# Designing a minibinder for a Trm112 family protein

The target is a Trm112 family protein from Verrucomicrobiaceae.

Target sequence: MPTPPEVLALLRCPATKQPLRAATAEEKKAHGIPESEDALVSQDGTHIYGSPDGLPRLLSAKEVTPEDEG

Starting minibinder: SNEIVDIDEMIEFLSEEQKERVRKLFGGEDKVTPDELIDRIAKRGKNVVRFTDDGDFVFFFKNSENGQKLKYVAEDIKAALKIALWVVSVLYQ

Co-folded model of the target and the binder:
Amino acid sequence: MPTPPEVLALLRCPATKQPLRAATAEEKKAHGIPESEDALVSQDGTHIYGSPDGLPRLLSAKEVTPEDEG
Amino acid sequence: SNEIVDIDEMIEFLSEEQKERVRKLFGGEDKVTPDELIDRIAKRGKNVVRFTDDGDFVFFFKNSENGQKLKYVAEDIKAALKIALWVVSVLYQ
């Protein structure tokens, strides 16, 4: 299920604070994201995020670890 | 500010099935403060909702079924809560 337009309009890229847009097929291919998976990308194309399980994962590789040491 | 928000208005963009899920999860009062809604969301799925002082509204979810962490950034608290309600509507089906 793709991200609803109302949600997409509210989201901000956590790295650049830019609005997010749907990634093109070419952008997904360039970043190793399956064609069947939705992806969001910052307006300038510099940060791309996949949507495993239908929910965008807007975390860096470091932030996706199960726990952060605090 | 602790203005009242209306959950039915916030979820109007969702499908009828998603609205039903949200209403089942948060039955009772639809008109709540943002702080009350944050608390309900946090209790519902062991979600962590956190906001920062740098002008961004950041919240985190942990999907209890697969352990996936989710982070979302929004411009204001109402936008953050709308996103959070959508996430809850997806996580529970």
């Amino acid at each position: 299920m793709p991200t609803p337009p109302e949600v997409l309009a509210l989201l901000r890229c956590p790295a650049t604070k830019q609005p997010l847009r749907a990634a093109t097929a070419e952008e997904k291919k360039a970043h190793g994201i399956p064609e069947s998976e939705d992806a969001l990308v910052s307006q300038d194309g510099t940060h791309i995020y996949g949507s495993p399980d239908g929910l965008p994962r807007l975390l860096s590789a470091k932030e996706v670890t199960p726990e952060d040491e605090g | 500010s602790n203005e009242i928000v209306d959950i039915d208005e916030m979820i109007e963009f969702l499908s009828e099935e998603q609205k039903e899920r949200v209403r089942k999860l948060f039955g009772g009062e639809d008109k709540v403060t943002p702080d009350e809604l944050i608390d309900r969301i946090a209790k519902r799925g062991k979600n962590v909702v956190r906001f920062t002082d740098d002008g961004d509204f950041v919240f985190f979810f942990k999907n209890s079924e697969n352990g996936q962490k989710l982070k979302y950034v929004a411009e204001d608290i109402k936008a953050a809560l709308k996103i959070a309600l959508w996430v809850v509507s997806v996580l529970y089906q």

The structures shown here and the effects of all mutations are inferred by computation, and none has been measured.

## Helix 4 and the strand beside it

The first variant combines Asp56Glu, Trp86Val and Val87Met, and predicted affinity falls sharply. In the binder's helix 4, Trp86 spreads across target Thr3, Pro4, Val7, Leu55 and Pro56, whereas valine reaches only Val7. Met87 leans on target Leu55, but loop residue Glu56 lacks the salt bridge that aspartate makes with target Lys17. Uncovering so much nonpolar surface is probably the main cost, and the starting design remains the baseline.

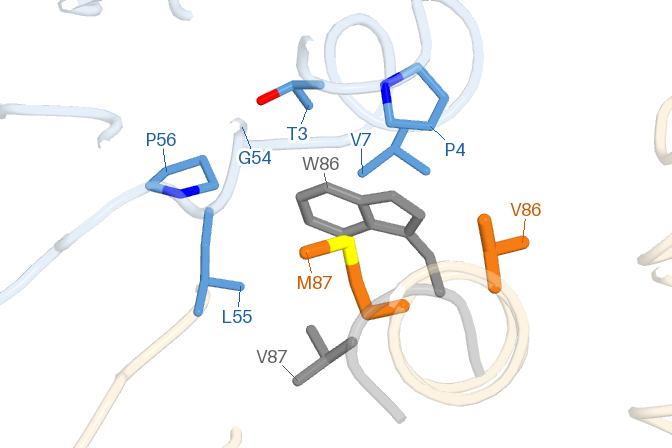
Trp86Val and Val87Met near target Pro4, Val7, Leu55 and Pro56, with old side chains in gray, new ones in orange and target residues in blue. Only one of the repeated predictions is pictured each time, with dashes for its possible hydrogen bonds; the discussion ignores those that don't recur across predictions.

With Ala79Ser, Val90Arg and Leu91Val, all in helix 4, predicted affinity rises. Val90 rests against target Leu55, while the longer arginine donates a hydrogen bond to the backbone of target Asp53. Val91 draws back from Leu55, and Ser79 keeps alanine's contact with target Leu10. The new bond to an exposed loop is a plausible source of the gain, though it is not tested alone. All three mutations enter the baseline.

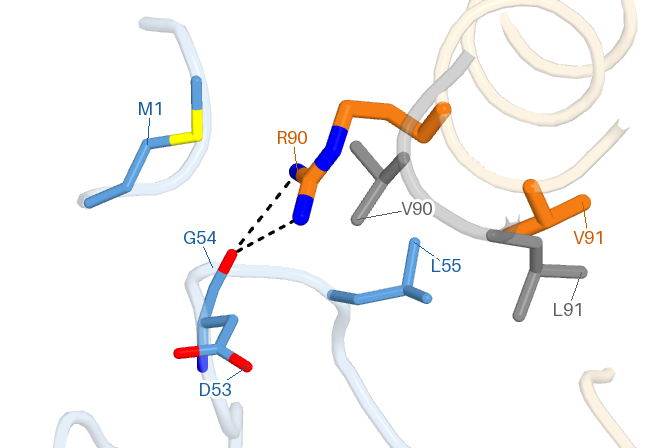
Val90Arg and Leu91Val beside target Asp53, Gly54 and Leu55.

Ile83Phe, Trp86Tyr and Arg90Trp bring a large fall in predicted affinity. Tyr86 keeps target Pro4 and Val7 and hydrogen-bonds to the Gly54 backbone, but lets go of Leu55 and Pro56. Phe83 gives up target Leu10 while reaching Val7 and Pro56, and Trp90 preserves the bond to target Asp53. These rings may simply fit the hydrophobic patch less well than the side chains they replace.

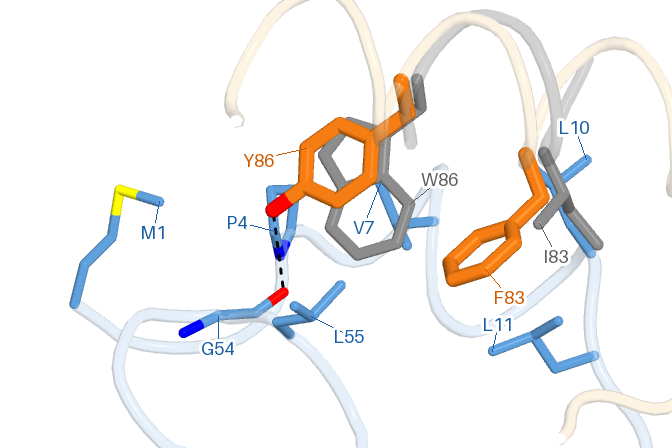
Trp86Tyr and Ile83Phe with target Pro4, Val7, Leu10, Leu11, Gly54 and Leu55.

Predicted affinity also falls with Val73Lys, Ser79Ala and Arg90Lys. In strand 3, Lys73 retains valine's backbone hydrogen bond to target Arg12 and its contact with Pro14, but puts a positive charge near Arg12 and Lys17. Ala79 still meets target Leu10, while Lys90 lies against target Leu55 without bonding to Asp53. Either charge repulsion or the missing bond could be responsible.

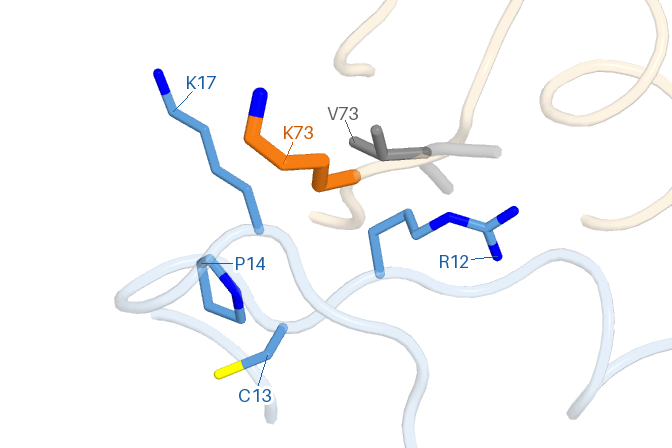
Val73Lys next to target Arg12, Pro14 and Lys17.

Phe26Leu, Val48Arg and Arg90Lys leave predicted affinity about level, so the baseline stays. Positions 26 and 48, in helix 2 and strand 1, have no lasting contact with the target before or after. This time Lys90 does bond to the target's Asp53 backbone. Lysine can apparently stand in for arginine, which points toward Val73Lys or Ser79Ala as the trouble in the previous variant.

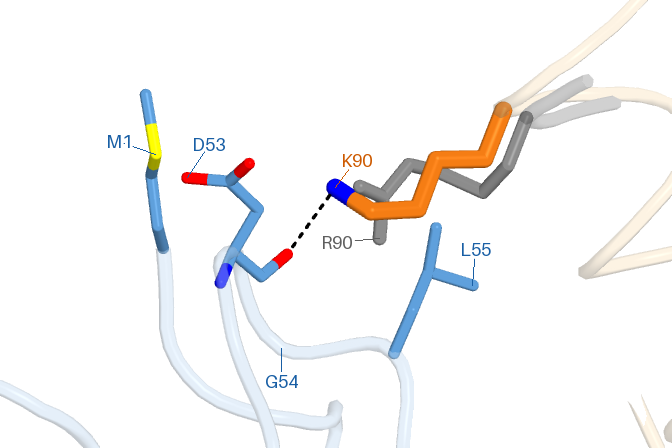
Arg90Lys beside target Asp53, Gly54 and Leu55.

When Lys69Ile, Tyr72Ser and Arg90Ile come together, predicted affinity falls. Tyr72, in strand 3, nestles among target Leu11, Pro56 and Leu58 and hydrogen-bonds to the Pro56 backbone, while serine only grazes the site. Ile90 cannot donate a side-chain hydrogen bond and loses steady contact. Ile69 swaps a salt bridge with target Asp68 for nonpolar contact with Leu59 and Val64, which seems too little compensation.

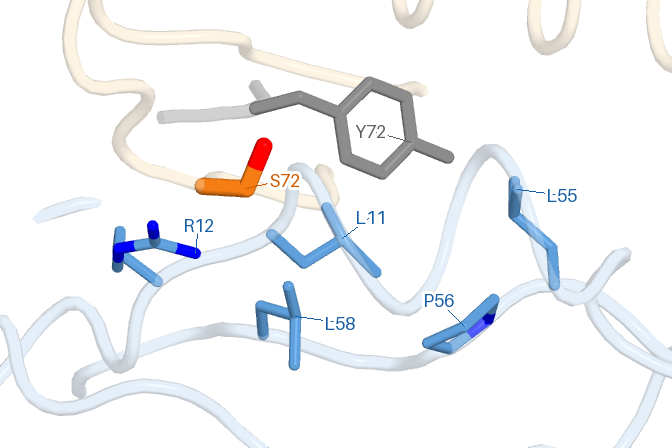
Tyr72Ser among target Leu11, Pro56 and Leu58.

## The target's N-terminal end

Phe13Val, Ala74Gly and Lys82Pro send predicted affinity steeply down. The binder's loop residue Phe13 covers target Pro4, Glu6 and Val7, but valine keeps only Glu6. Gly74 and Pro82 relate to target Leu10 much as their predecessors do, though glycine can loosen strand 3 and proline can disrupt helix 4. Lost packing and a less stable binder may both contribute.

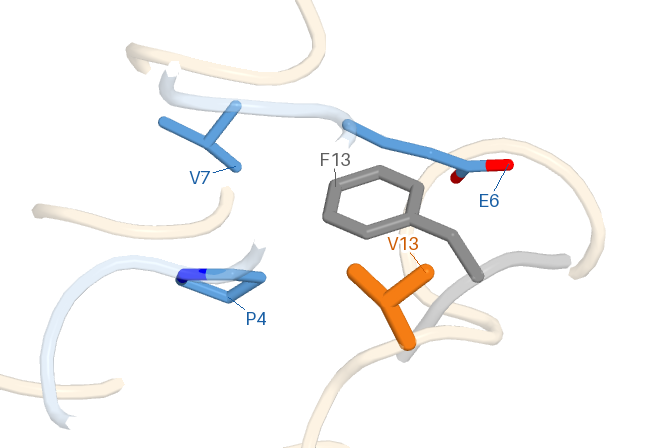
Phe13Val facing target Pro4, Glu6 and Val7.

Predicted affinity holds roughly steady with Phe13Tyr, Lys69Glu and Ala74Ser, and none is carried forward. Tyr13 covers the same target residues as phenylalanine, suggesting that the ring is what counts. Ser74 stays at the fringe of the interface. Glu69 gives up the salt bridge to target Asp68, and the binder's Lys71 loses its own to target Glu63, so neither pairing looks essential.

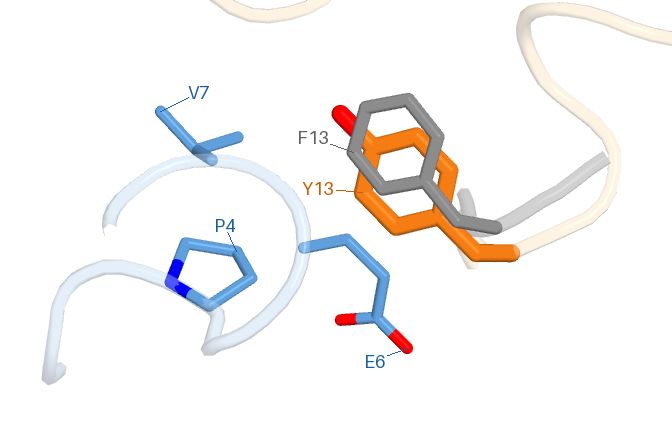
Phe13Tyr facing target Pro4, Glu6 and Val7.

## Strand 3 and the neighboring helix

The combination of Lys69Tyr, Val73Glu and Glu75Asn lowers predicted affinity. Glu73 keeps the backbone bond and forms salt bridges with target Arg12 and Lys17, but loop residue Asn75 reduces a salt bridge with Arg12 to a hydrogen bond. Tyr69 moves from target Asp68 to Thr65, and the binder's Arg90 loses its bond to target Asp53. Exposed salt bridges compete with water, so the new ones may be worth less than they appear.

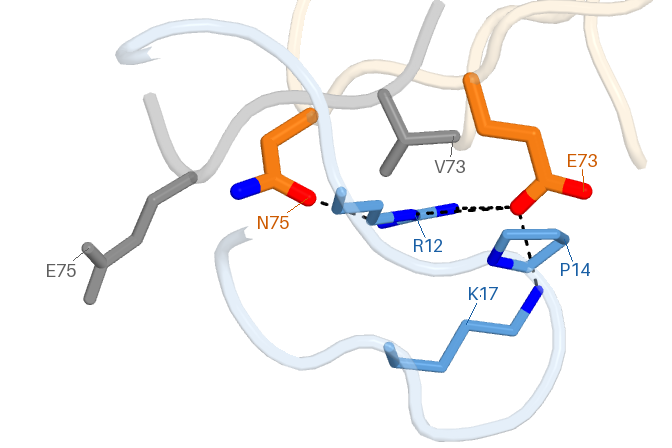
Val73Glu and Glu75Asn with target Arg12, Pro14 and Lys17.

For Lys69Met, Val73Ser and Trp86Met, the fall in predicted affinity is large. Met86 touches target Val7 and Leu55 but misses Pro4, Gly54 and Pro56, suggesting that a flexible chain is a poor substitute for the broad indole ring. Ser73 keeps its backbone bond to target Arg12 but loses valine's packing against that residue. Met69 only skims the target.

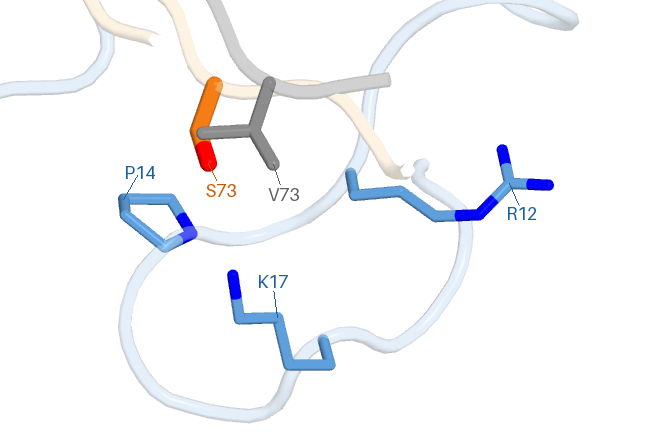
Val73Ser next to target Arg12, Pro14 and Lys17.

Lys69His, Leu70Asn and Arg90His reduce predicted affinity. His90 sits against target Gly54 and Leu55 without arginine's bond to Asp53. In strand 3, the polar Asn70 loses leucine's firm contact with target Leu55, and His69 makes no salt bridge. The weaker hold on the target loop around Leu55 is a likely cause.

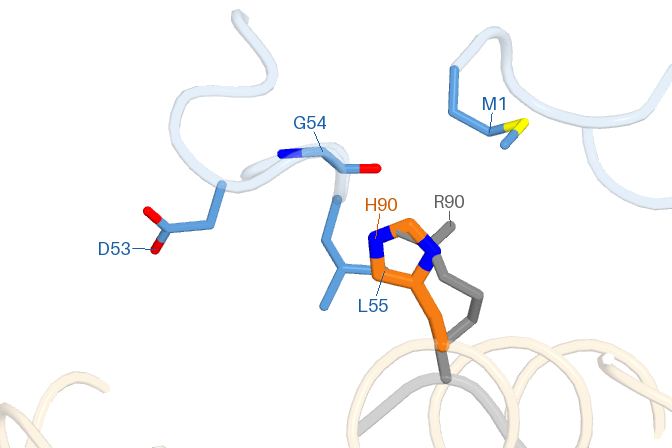
Arg90His beside target Asp53, Gly54 and Leu55.

Predicted affinity drops a long way with Tyr72Met, Ser79Tyr and Ile83Val, and the binder shifts on the target. Met72 touches target Leu55 and Pro56 but loses Leu11, Leu58 and tyrosine's hydrogen bond. Tyr79 and Val83 both still meet target Leu10. Losing the ring at 72 while adding one at 79 may upset the fit of strand and helix together.

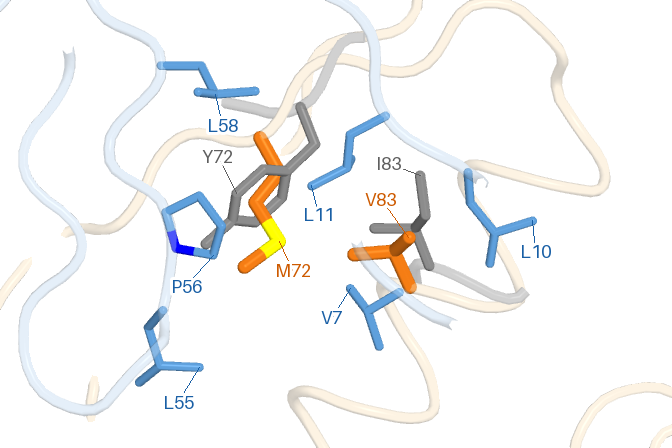
Tyr72Met and Ile83Val among target Val7, Leu10, Leu11, Leu55, Pro56 and Leu58.

With Val73Arg, Ser79Trp and Ile83Val, predicted affinity plunges. The binder has no reliably predicted position, so contacts cannot explain the result. Arginine might be repelled by target Arg12 and Lys17, and tryptophan might be too bulky for the space serine occupies beside target Leu10.

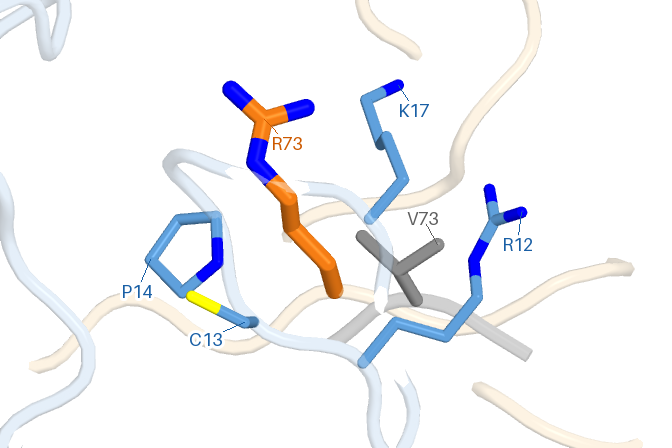
Val73Arg with target Arg12, Pro14 and Lys17.

## The loops and the edge of strand 3

Ser15Thr and Lys71Met raise predicted affinity, and both join the baseline. Lys71 lies along target Leu59 and forms a salt bridge with Glu63, whereas methionine settles against Pro14, Leu58 and Leu59. Loop position 15 has no steady target contact as either residue. The gain therefore probably comes from matching a nonpolar side chain to a nonpolar patch, although an indirect effect of Thr15 remains possible.

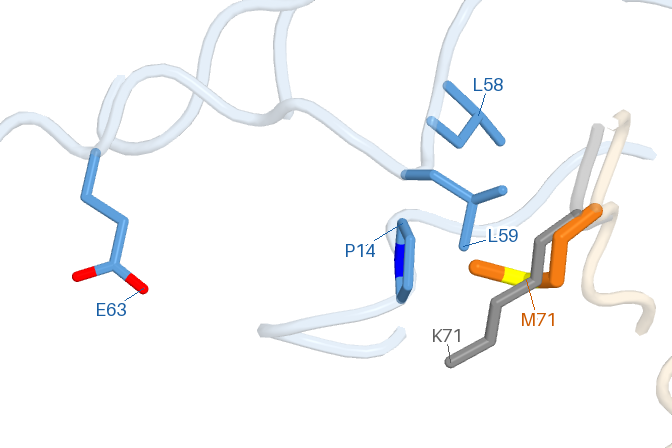
Lys71Met with target Pro14, Leu58, Leu59 and Glu63.

Adding Phe59Tyr, Gln68Glu and Asp76Thr makes predicted affinity rise, and this variant becomes the baseline. In strand 3, Gln68 only brushes target Leu55, but glutamate lies against target Arg57 and forms a salt bridge with it. Tyr59, in strand 2, just reaches target Lys17, and loop residue Thr76 makes no steady contact. The binder's Phe57 also replaces its Asp56 as the partner of Lys17. The new charge pair is the most direct explanation, but the three mutations are not separated.

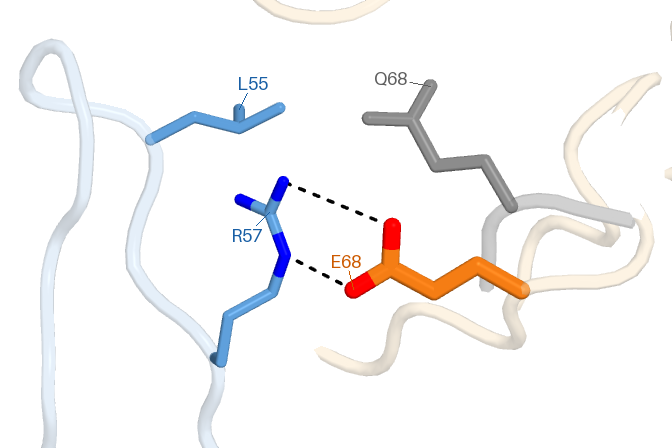
Gln68Glu near target Leu55 and Arg57.

Phe57Leu with Lys69Glu makes predicted affinity fall. The binder's Phe57 rests against target Lys17, while leucine loses that contact and the binder's Asp56 resumes its salt bridge there. Position 69 only grazes target Leu59 either way. Since Lys69Glu appeared earlier in a neutral variant, the lost ring is the likelier cause, perhaps because an aromatic face suits lysine's long, charged side chain.

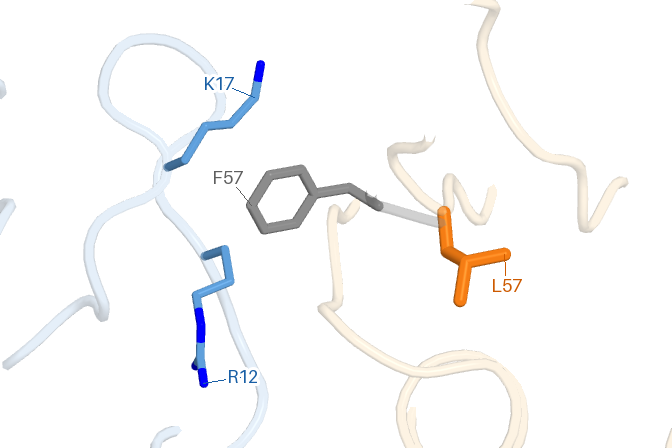
Phe57Leu near target Arg12 and Lys17.

Under Phe13Pro and Lys82Ile, predicted affinity declines. Like valine before it, Pro13 keeps target Glu6 but leaves Pro4 and Val7 uncovered. Ile82 touches target Leu10 just as lysine does, which again suggests that the ring at position 13 matters.

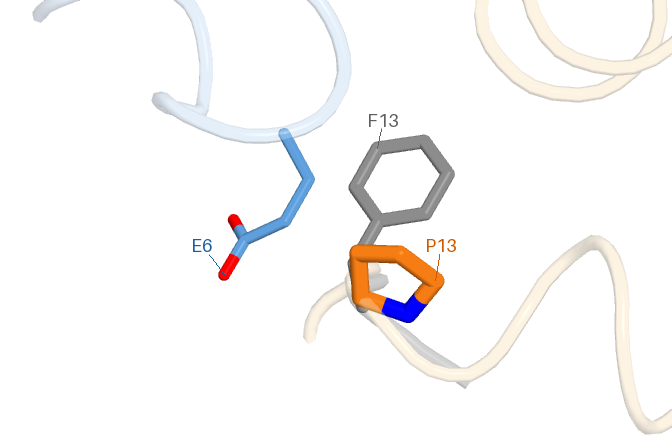
Phe13Pro beside target Glu6, with the old binder laid onto the new pose.

## The interface as a whole

The best design carries Ser15Thr, Phe59Tyr, Gln68Glu, Lys71Met, Asp76Thr, Ala79Ser, Val90Arg and Leu91Val. Its predicted affinity is far above that of the starting design, and its interface is modelled with confidence.

Final sequence: SNEIVDIDEMIEFLTEEQKERVRKLFGGEDKVTPDELIDRIAKRGKNVVRFTDDGDFVYFFKNSENGEKLMYVAETIKSALKIALWVVSRVYQ

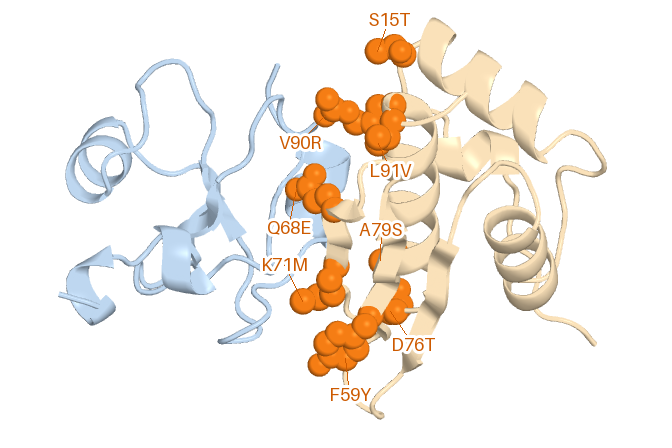
The final complex, with the target in pale blue, the binder in pale orange and side chains that differ from the start as orange spheres.

Because every variant changes more than one residue, the preferences at single positions are inferences. The predictions favor a hydrophobic center built on the binder's aromatic residues: Trp86 across target Pro4, Val7, Leu55 and Pro56, Tyr72 among Leu11, Pro56 and Leu58, and phenylalanine or tyrosine at 13 over Pro4 and Val7. Beside target Leu10, they favor isoleucine at 83 and a small residue at 79.

Along strand 3, the favored residues are Val73, whose backbone pairs with target Arg12, and the nonpolar Leu70 and Met71. Around the rim, the predictions favor Glu68 opposite target Arg57, Glu75 opposite Arg12, Phe57 against Lys17, and arginine or lysine at 90 to reach the Asp53 backbone.

They weigh against shrinking the central aromatics, placing bulky rings at 79 or 83, putting either charge at 73, and introducing proline into helix 4. A salt bridge is not automatically a benefit on this target: where the surface is nonpolar, as it is around binder position 71, the predictions lean toward hydrophobic packing.